Client: What is the target, and where does the binder sit?

Consultant: It is a zinc-binding protein from the TACK archaea, possibly a single domain.

Target: MKVKPKIGVVSCSGECCSLGTVSRVATRMVLEDLAFGETVTICLPLFLAGDSGERMFAEKFPTVAVDGCHKLCAKKAIEKYSGETAASVDVEELLDSWGEKPPASRRELNINDQAQSYRVAREIAREIEAVKEALDG

Client: My starting minibinder is: QSAEELVREARRILDDSEEAAPYRDSVLDFLRDALAQIRKYEREDRRRRRSGSSSSSLAARRARALHRLIAYFVRRLRREFA

Computed backbone of the complex, before any changes:
């Protein structure tokens, strides 16, 4: 009999573009609002510093990588040092498919940008549900 | 103030502001979806309490978190557009 693991959600840490900010804001909405109690996130500095426990993140938690852009840095980092991701969200691709522009500011999200970030969070939540269903199956 | 009252207030603010017009549909879609999630979690919480659960469920906590998110957005709308 197995206890189902929490789902890992790891966002882009990029501060150079607004898409990274959307990924982080959306991920926080998932962690705190939409999937509270079922999700956990990584300490990325500890992970990069080589902490053996944190390097096991994707082995312990089926992990959704949430990247701001097509470079997929969060996905690649997790897969390089920890393990295969269970799902990958590309915010740039989502916004493109919706015909929406990224926020104008790298850090200051206006009210429309926050609504956009919530839509991204809902897509992350859908991926989490798909991962959970795969674990049941 | 209920989440329904907050969303109605947000609609009034957005409808009454020319500056907010470009954002109206996207913000209202967000708030309506968040309200729908609150209602879903409240139904889950009621079902669990009927089955004998004695403490706050995760569903109740999520509904309260989403309520606070809606309240935050309405507070921003008041400050920026009302």
């Amino acid at each position: 009999m197995k206890v189902k693991p929490k789902i890992g959600v790891v966002s882009c840490s990029g501060e150079c573009c607004s898409l990274g900010t959307v990924s982080r804001v959306a991920t926080r909405m998932v962690l705190e609002d939409l999937a509270f109690g079922e999700t956990v996130t990584i300490c990325l500095p500890l992970f990069l510093a080589g902490d053996s426990g944190e390097r096991m993140f994707a082995e312990k938690f089926p992990t959704v990588a949430v990247d701001g852009c097509h470079k997929l840095c969060a996905k690649k980092a997790i897969e390089k040092y920890s393990g295969e991701t269970a799902a990958s969200v590309d915010v740039e691709e989502l916004l493109d498919s919706w015909g929406e522009k990224p926020p104008a500011s790298r850090r200051e999200l206006n009210i429309n940008d926050q609504a956009q970030s919530y839509r991204v969070a809902r897509e992350i939540a859908r991926e989490i549900e798909a991962v959970k269903e795969a674990l049941d199956g | 103030q209920s989440a329904e009252e907050l969303v109605r207030e947000a609609r009034r603010i957005l409808d009454d502001s020319e500056e907010a017009a470009p954002y109206r549909d996207s913000v209202l879609d967000f708030l309506r979806d968040a309200l729908a999630q609150i209602r879903k979690y409240e139904r889950e919480d009621r079902r669990r309490r009927r089955s004998g659960s004695s403490s706050s469920s995760l569903a109740a906590r999520r509904a309260r978190a989403l309520h606070r998110l809606i309240a935050y957005f309405v507070r921003r709308l008041r400050r920026e557009f009302a």

Consultant: Its second and third helices cover the target's Asp33 to Glu38 and Leu109 to Arg122. Every structure and outcome here is computed, not measured. Each round is compared with the working design, the best so far, and only improvements are carried forward.

Client: Round one is D33N, Q37R and R76E. Does that improve predicted binding, or is it a liability?

Consultant: The binder's Asp33 hydrogen-bonds to target Tyr118 and salt-bridges to target Arg122, which its Gln37 also touches. Its Arg76 hydrogen-bonds to the target's Leu109 backbone. The set is a large predicted liability, with no reliable pose. Removing an acid and adding a base beside target Arg122 may be responsible.

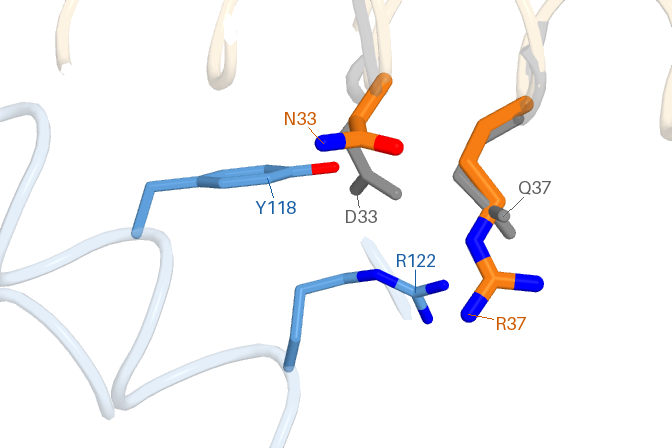
Q37R and D33N overlaid on the earlier pose near Tyr118 and Arg122, with old side chains gray, new ones orange and target residues blue. Here and below, any dashes link polar atoms that lie close in one sampled model; a bond that most other predictions lack is treated as absent in the text.

Client: Comment on whether R61H favours or disfavours modelled binding.

Consultant: The binder's Arg61 rests against target Phe36. The mutation is predicted to do neither. Histidine keeps that contact, so arginine's charge seems dispensable.

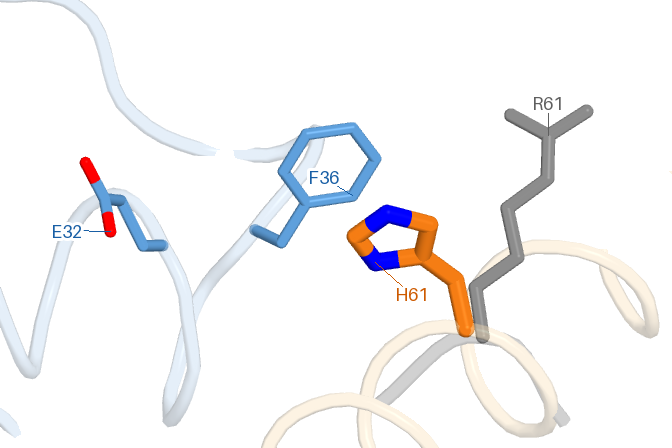
R61H beside target Glu32 and Phe36.

Client: Are Q37S, L58A and L69Y expected to make a weaker binder?

Consultant: The original residues touch the target's Arg122, Phe36 with Gly37, and Tyr118, respectively. Yes, it is predicted to be weaker, and its pose is uncertain. Two shortened side chains may sacrifice packing, or the tyrosine may crowd the interface.

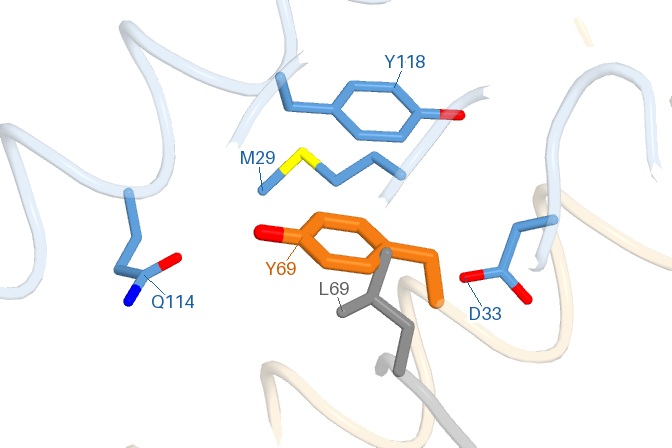
L69Y among target Met29, Asp33, Gln114 and Tyr118.

Client: I'm considering ordering L58F. Is it predicted to bind better or worse?

Consultant: The binder's Leu58 lies on the target's Phe36 and Gly37. Predicted binding is better, so L58F enters the working design. Phenylalanine keeps both contacts, and binder Leu66 now reaches target Leu34. A broad ring probably covers this aromatic loop more fully.

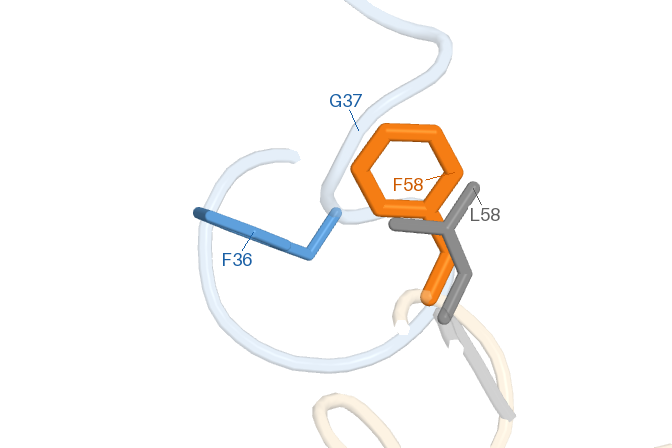
L58F beside target Phe36 and Gly37.

Client: Are Y23S and R61H an improvement or a liability?

Consultant: The binder's Tyr23 now leans on target Asn112, and its Arg61 on target Phe36. Predicted binding improves, and both mutations are kept. Serine touches target Ile111, while histidine stays on target Phe36. R61H alone was neutral earlier, which hints that shedding the bulky tyrosine helps.

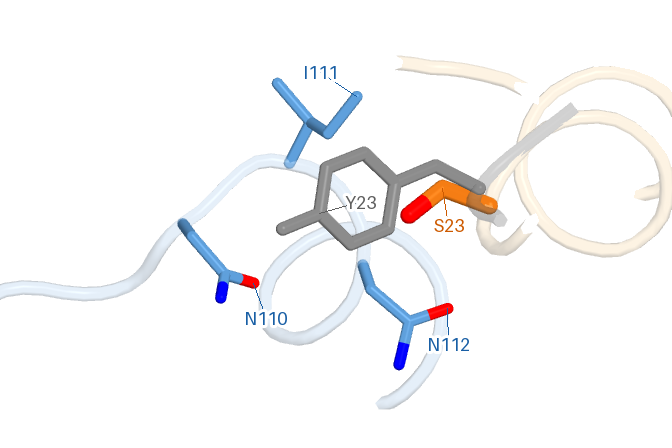
Y23S near target Asn110, Ile111 and Asn112.

Client: Do Q37L, L69F and R76E favour computed binding or disfavour it?

Consultant: The binder's Gln37 meets target Arg122, its Leu69 target Tyr118, and its Arg76 target Leu109 and Asn110. The trio strongly disfavours predicted binding. Leucine holds its contact, but phenylalanine shifts to target Met29, glutamate loses steady contact, and binder Asp33 stops packing against target Arg122. The ring may fit poorly, though it isn't tested alone.

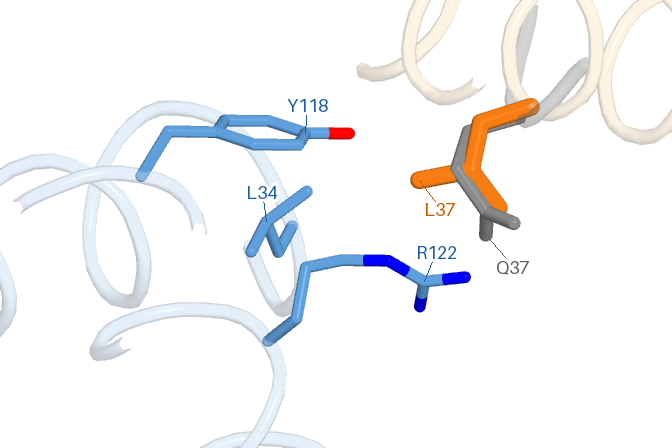
Q37L near target Leu34, Tyr118 and Arg122.

Client: Are H61I, F73D and R76K predicted to weaken the binder?

Consultant: The binder's His61 touches target Phe36, its Phe73 target Ile111 and Gln114, and its Arg76 target Leu109 and Asn110. Yes, it is much weaker in the model, without a dependable pose. A charged aspartate against the greasy target Ile111 is one plausible cause.

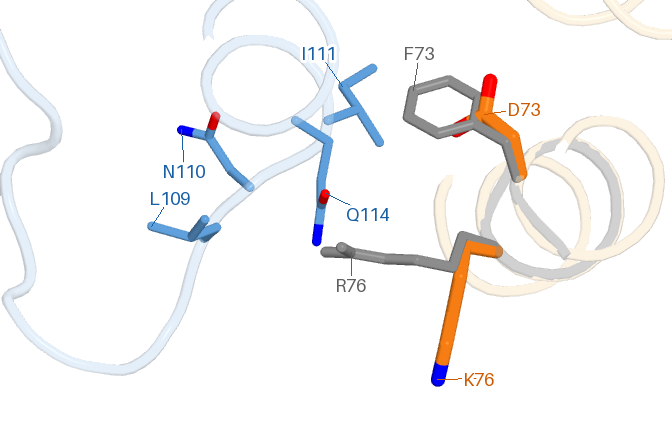
R76K and F73D overlaid on the earlier pose near target Leu109, Asn110, Ile111 and Gln114.

Client: Is a variant with S23I, S26L and F30A expected to bind better or worse?

Consultant: The binder's Ser23 touches target Ile111, its Ser26 hydrogen-bonds to target Asn112, and its Phe30 covers target Ala115 and Tyr118. Predicted binding is far better, and all three join the working design. Isoleucine spans target Ile111 and Asn112, leucine reaches target Glu100, Ala115 and Gln116, and alanine retains the ring's partners. Binder Phe73 gains target Ala115, although binder Arg76 loses its backbone hydrogen bond. Trimming the ring may let the helices settle closer while the larger neighbours fill in, but the credit can't be divided.

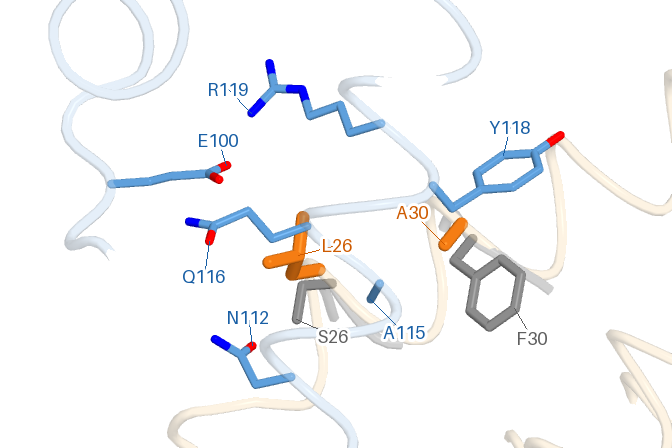
S26L and F30A against target Glu100, Asn112, Ala115, Gln116, Tyr118 and Arg119.

Client: Do I23T and A30P help, or are they a liability?

Consultant: The binder's Ile23 sits on target Ile111 and Asn112, and its Ala30 on target Ala115 and Tyr118. They are a severe predicted liability. Threonine hydrogen-bonds to target Asn112 and proline adds target Arg119, but binder Leu26 loses all its partners. Proline lacks the amide hydrogen a helix needs, so distortion is plausible.

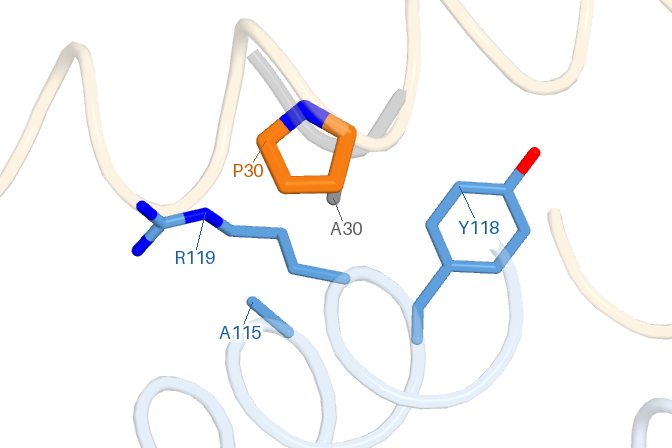
A30P beside target Ala115, Tyr118 and Arg119.

Client: Does A36S favour or disfavour predicted binding?

Consultant: The binder's Ala36 has no lasting target contact. The model says it does neither. Serine has none either, presumably explaining the tolerance.

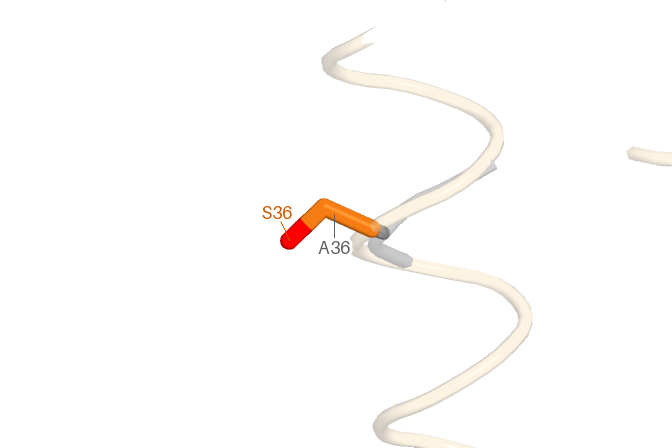
A36S, with no target residue close enough to draw.

Client: Are Y41D and R62I expected to give a weaker binder?

Consultant: The binder's Tyr41 hydrogen-bonds to the target's Leu34 backbone. Its Arg62 lies along target Asp33 to Phe36, hydrogen-bonds to the Phe36 backbone and salt-bridges to target Glu38. Yes, a far weaker one is predicted. Aspartate makes no stable contact, and isoleucine keeps only some packing. Losing those polar anchors together probably explains the drop.

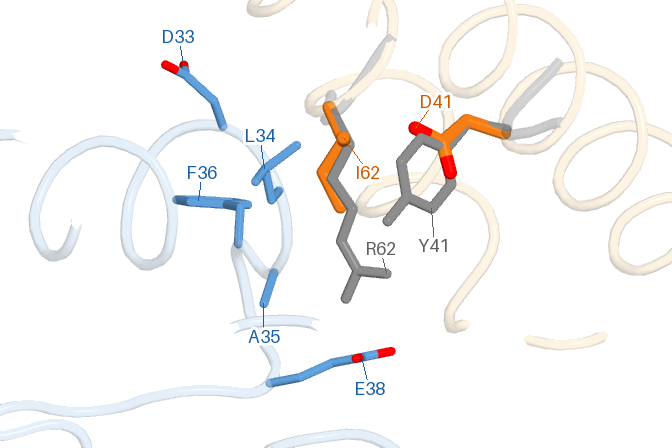
R62I and Y41D near target Asp33, Leu34, Ala35, Phe36 and Glu38.

Client: If I order I23M with A34V, is predicted binding better or worse?

Consultant: The binder's Ile23 contacts target Ile111 and Asn112, while its Ala34 meets target Tyr118 through packing and a backbone hydrogen bond. Neither; predicted binding is about the same. Methionine keeps both partners. Valine still touches target Tyr118, though the hydrogen bond goes, as does binder Ala30's contact there. The remaining packing apparently suffices.

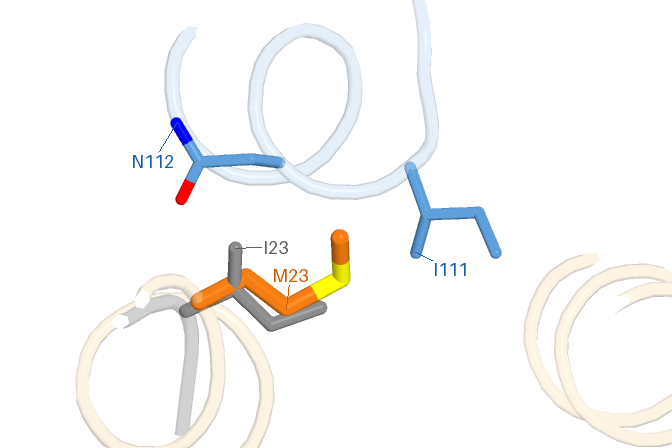
I23M beside target Ile111 and Asn112.

Client: Is R76E alone an improvement or a liability?

Consultant: The binder's Arg76 now just rests on target Ile111. Neither; it is neutral in the prediction. Glutamate does likewise, so charge seems unimportant here. That casts doubt on its role in the earlier losses, although the working design has since changed.

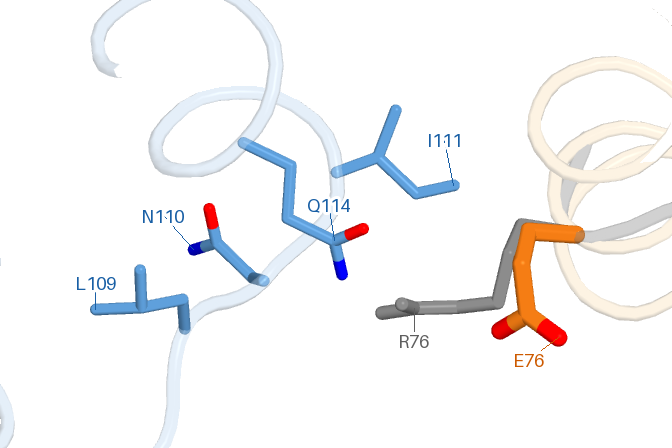
R76E near target Leu109, Asn110, Ile111 and Gln114.

Client: Comment on whether I23T with L26K favours or disfavours modelled binding.

Consultant: The binder's Ile23 covers target Ile111 and Asn112, and its Leu26 target Glu100, Ala115 and Gln116. Predicted binding is neither favoured nor disfavoured. Threonine keeps only target Asn112, but lysine salt-bridges to target Glu100 and binder Arg76 regains its backbone hydrogen bond, perhaps offsetting lost packing. Tolerance of threonine also points to proline as round nine's problem.

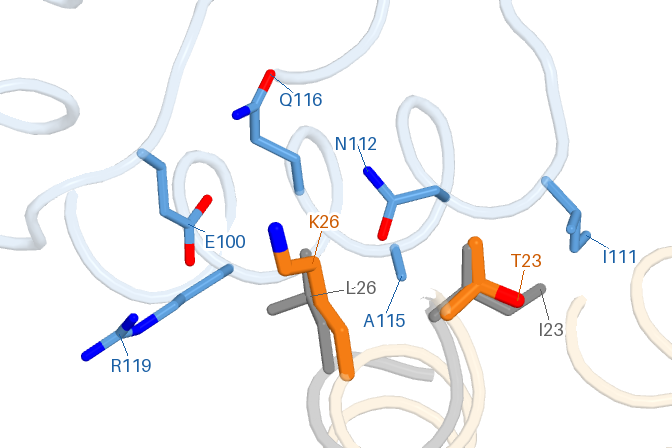
L26K and I23T among target Glu100, Ile111, Asn112, Ala115, Gln116 and Arg119.

Client: Is the binder predicted to be weaker with Q37L and R76Q?

Consultant: Its Gln37 touches target Arg122, and its Arg76 target Ile111. Not weaker, just equivalent in the model. Leucine keeps its partner, glutamine only grazes target Ile111, and binder Tyr72 gains a hydrogen bond to target Gln114. This tolerance makes L69F the likelier suspect in round six.

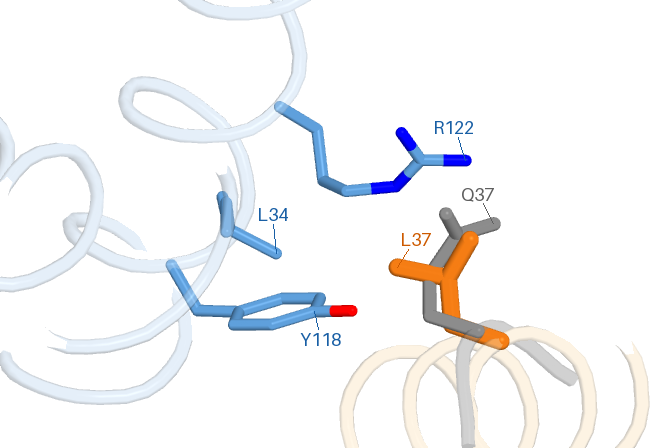
Q37L beside target Leu34, Tyr118 and Arg122.

Client: Is a variant with A34V, R62K and L77R predicted to bind better or worse?

Consultant: The binder's Ala34 meets target Tyr118, its Arg62 grips the target's Phe36 backbone and Glu38, and its Leu77 touches target Ile111. Predicted binding is far worse, with no trustworthy pose. Valine was tolerated before, so I suspect lysine's more limited hydrogen bonding, the new charge beside target Ile111, or both.

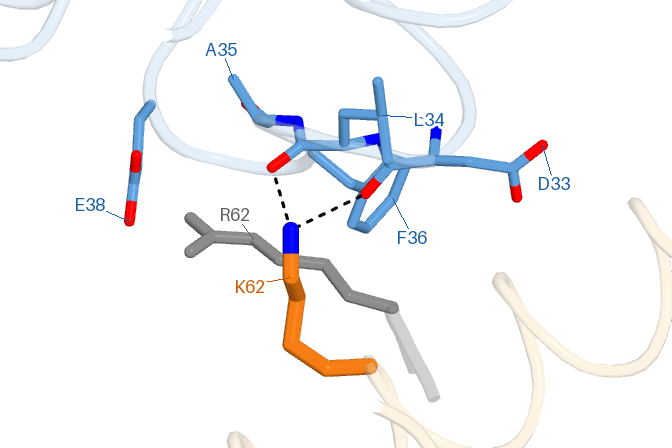
R62K near target Asp33, Leu34, Ala35, Phe36 and Glu38.

Client: Do A30V and R76Y improve computed binding, or are they a liability?

Consultant: The binder's Ala30 faces target Ala115 and Tyr118, and its Arg76 target Ile111. They are a predicted liability. Both replacements keep those partners, but surrounding contacts shuffle: binder Leu26 trades target Glu100 for Arg119, and binder Leu77 leaves target Ile111. Branched valine may wedge the helices apart, though tyrosine could contribute.

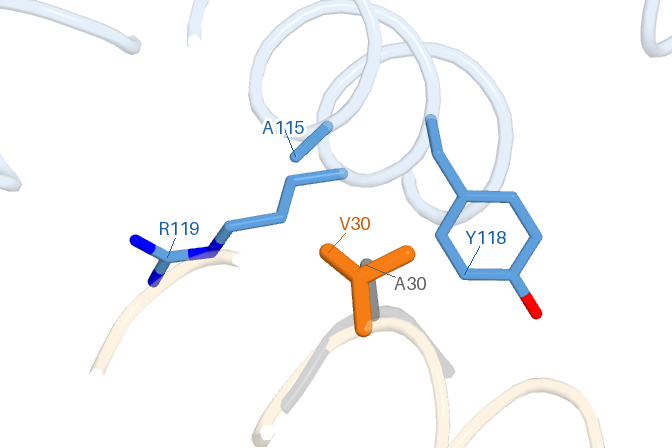
A30V against target Ala115, Tyr118 and Arg119.

Client: Does F73L favour modelled binding or disfavour it?

Consultant: The binder's Phe73 spans target Ile111, Gln114 and Ala115. It is predicted to do neither. Leucine retains only target Gln114, while binder Arg76 recovers its hydrogen bond to the target's Leu109 backbone. A smaller hydrophobic residue seems adequate.

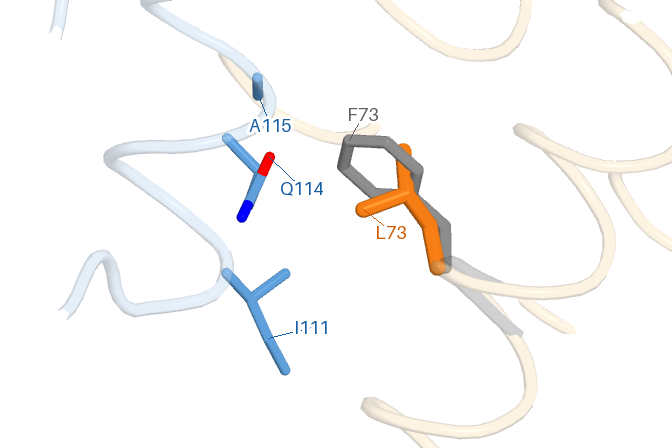
F73L near target Ile111, Gln114 and Ala115.

Client: Are R62W, Y72W and F73G expected to weaken binding?

Consultant: The binder's Arg62 holds the target's Phe36 backbone and Glu38, its Tyr72 touches target Gln114, and its Phe73 spans target Ile111, Gln114 and Ala115. Yes, predicted binding is much weaker, and no convincing pose emerges. Tryptophan cannot form the salt bridge, and glycine removes packing and can loosen a helix; either could matter.

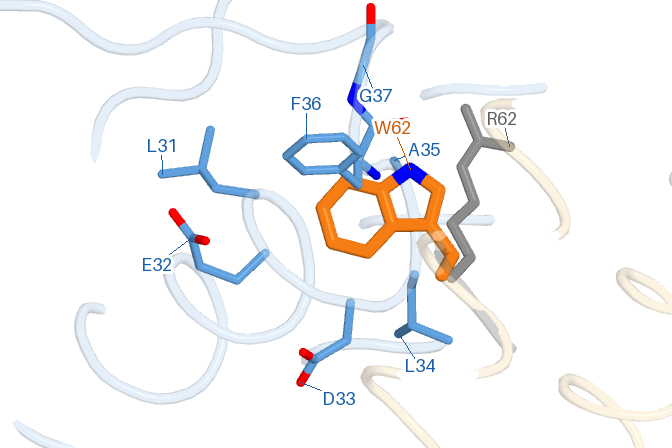
R62W overlaid on the earlier pose near target Leu31 through Gly37.

Client: Which design is best overall?

Consultant: The round-eight design, carrying Y23I, S26L, F30A, L58F and R61H. Its interface is confidently modelled, and its predicted binding far exceeds the starting design's.

Final design: QSAEELVREARRILDDSEEAAPIRDLVLDALRDALAQIRKYEREDRRRRRSGSSSSSFAAHRARALHRLIAYFVRRLRREFA

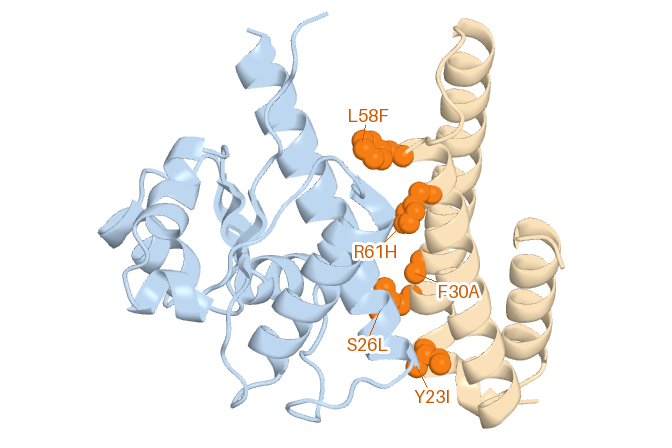
The final complex, with the target pale blue, the binder pale orange and side chains that differ from the start as orange spheres.

Client: What does this target want from a binder?

Consultant: Along the target's helix from Ile111 to Tyr118, the predictions favour close, mostly nonpolar packing: isoleucine or methionine at binder position 23, leucine at 26, a small alanine at 30, leucine at 69 and 77, and phenylalanine or leucine at 73. Threonine at 23 paired with lysine at 26 does about as well.

At the target's Phe36 loop, they favour phenylalanine at binder position 58, with Tyr41 and Arg62 as the binder's polar anchors. Opposite target Arg122, they favour keeping the binder's Asp33. Binder positions 36, 37, 61 and 76 accept some substitutions.

They argue against proline and perhaps valine at binder position 30, rings at 69, aspartate or glycine at 73, arginine at 37 or 77, and replacing the anchors. Those warnings come from combined mutations, so each remains an inference.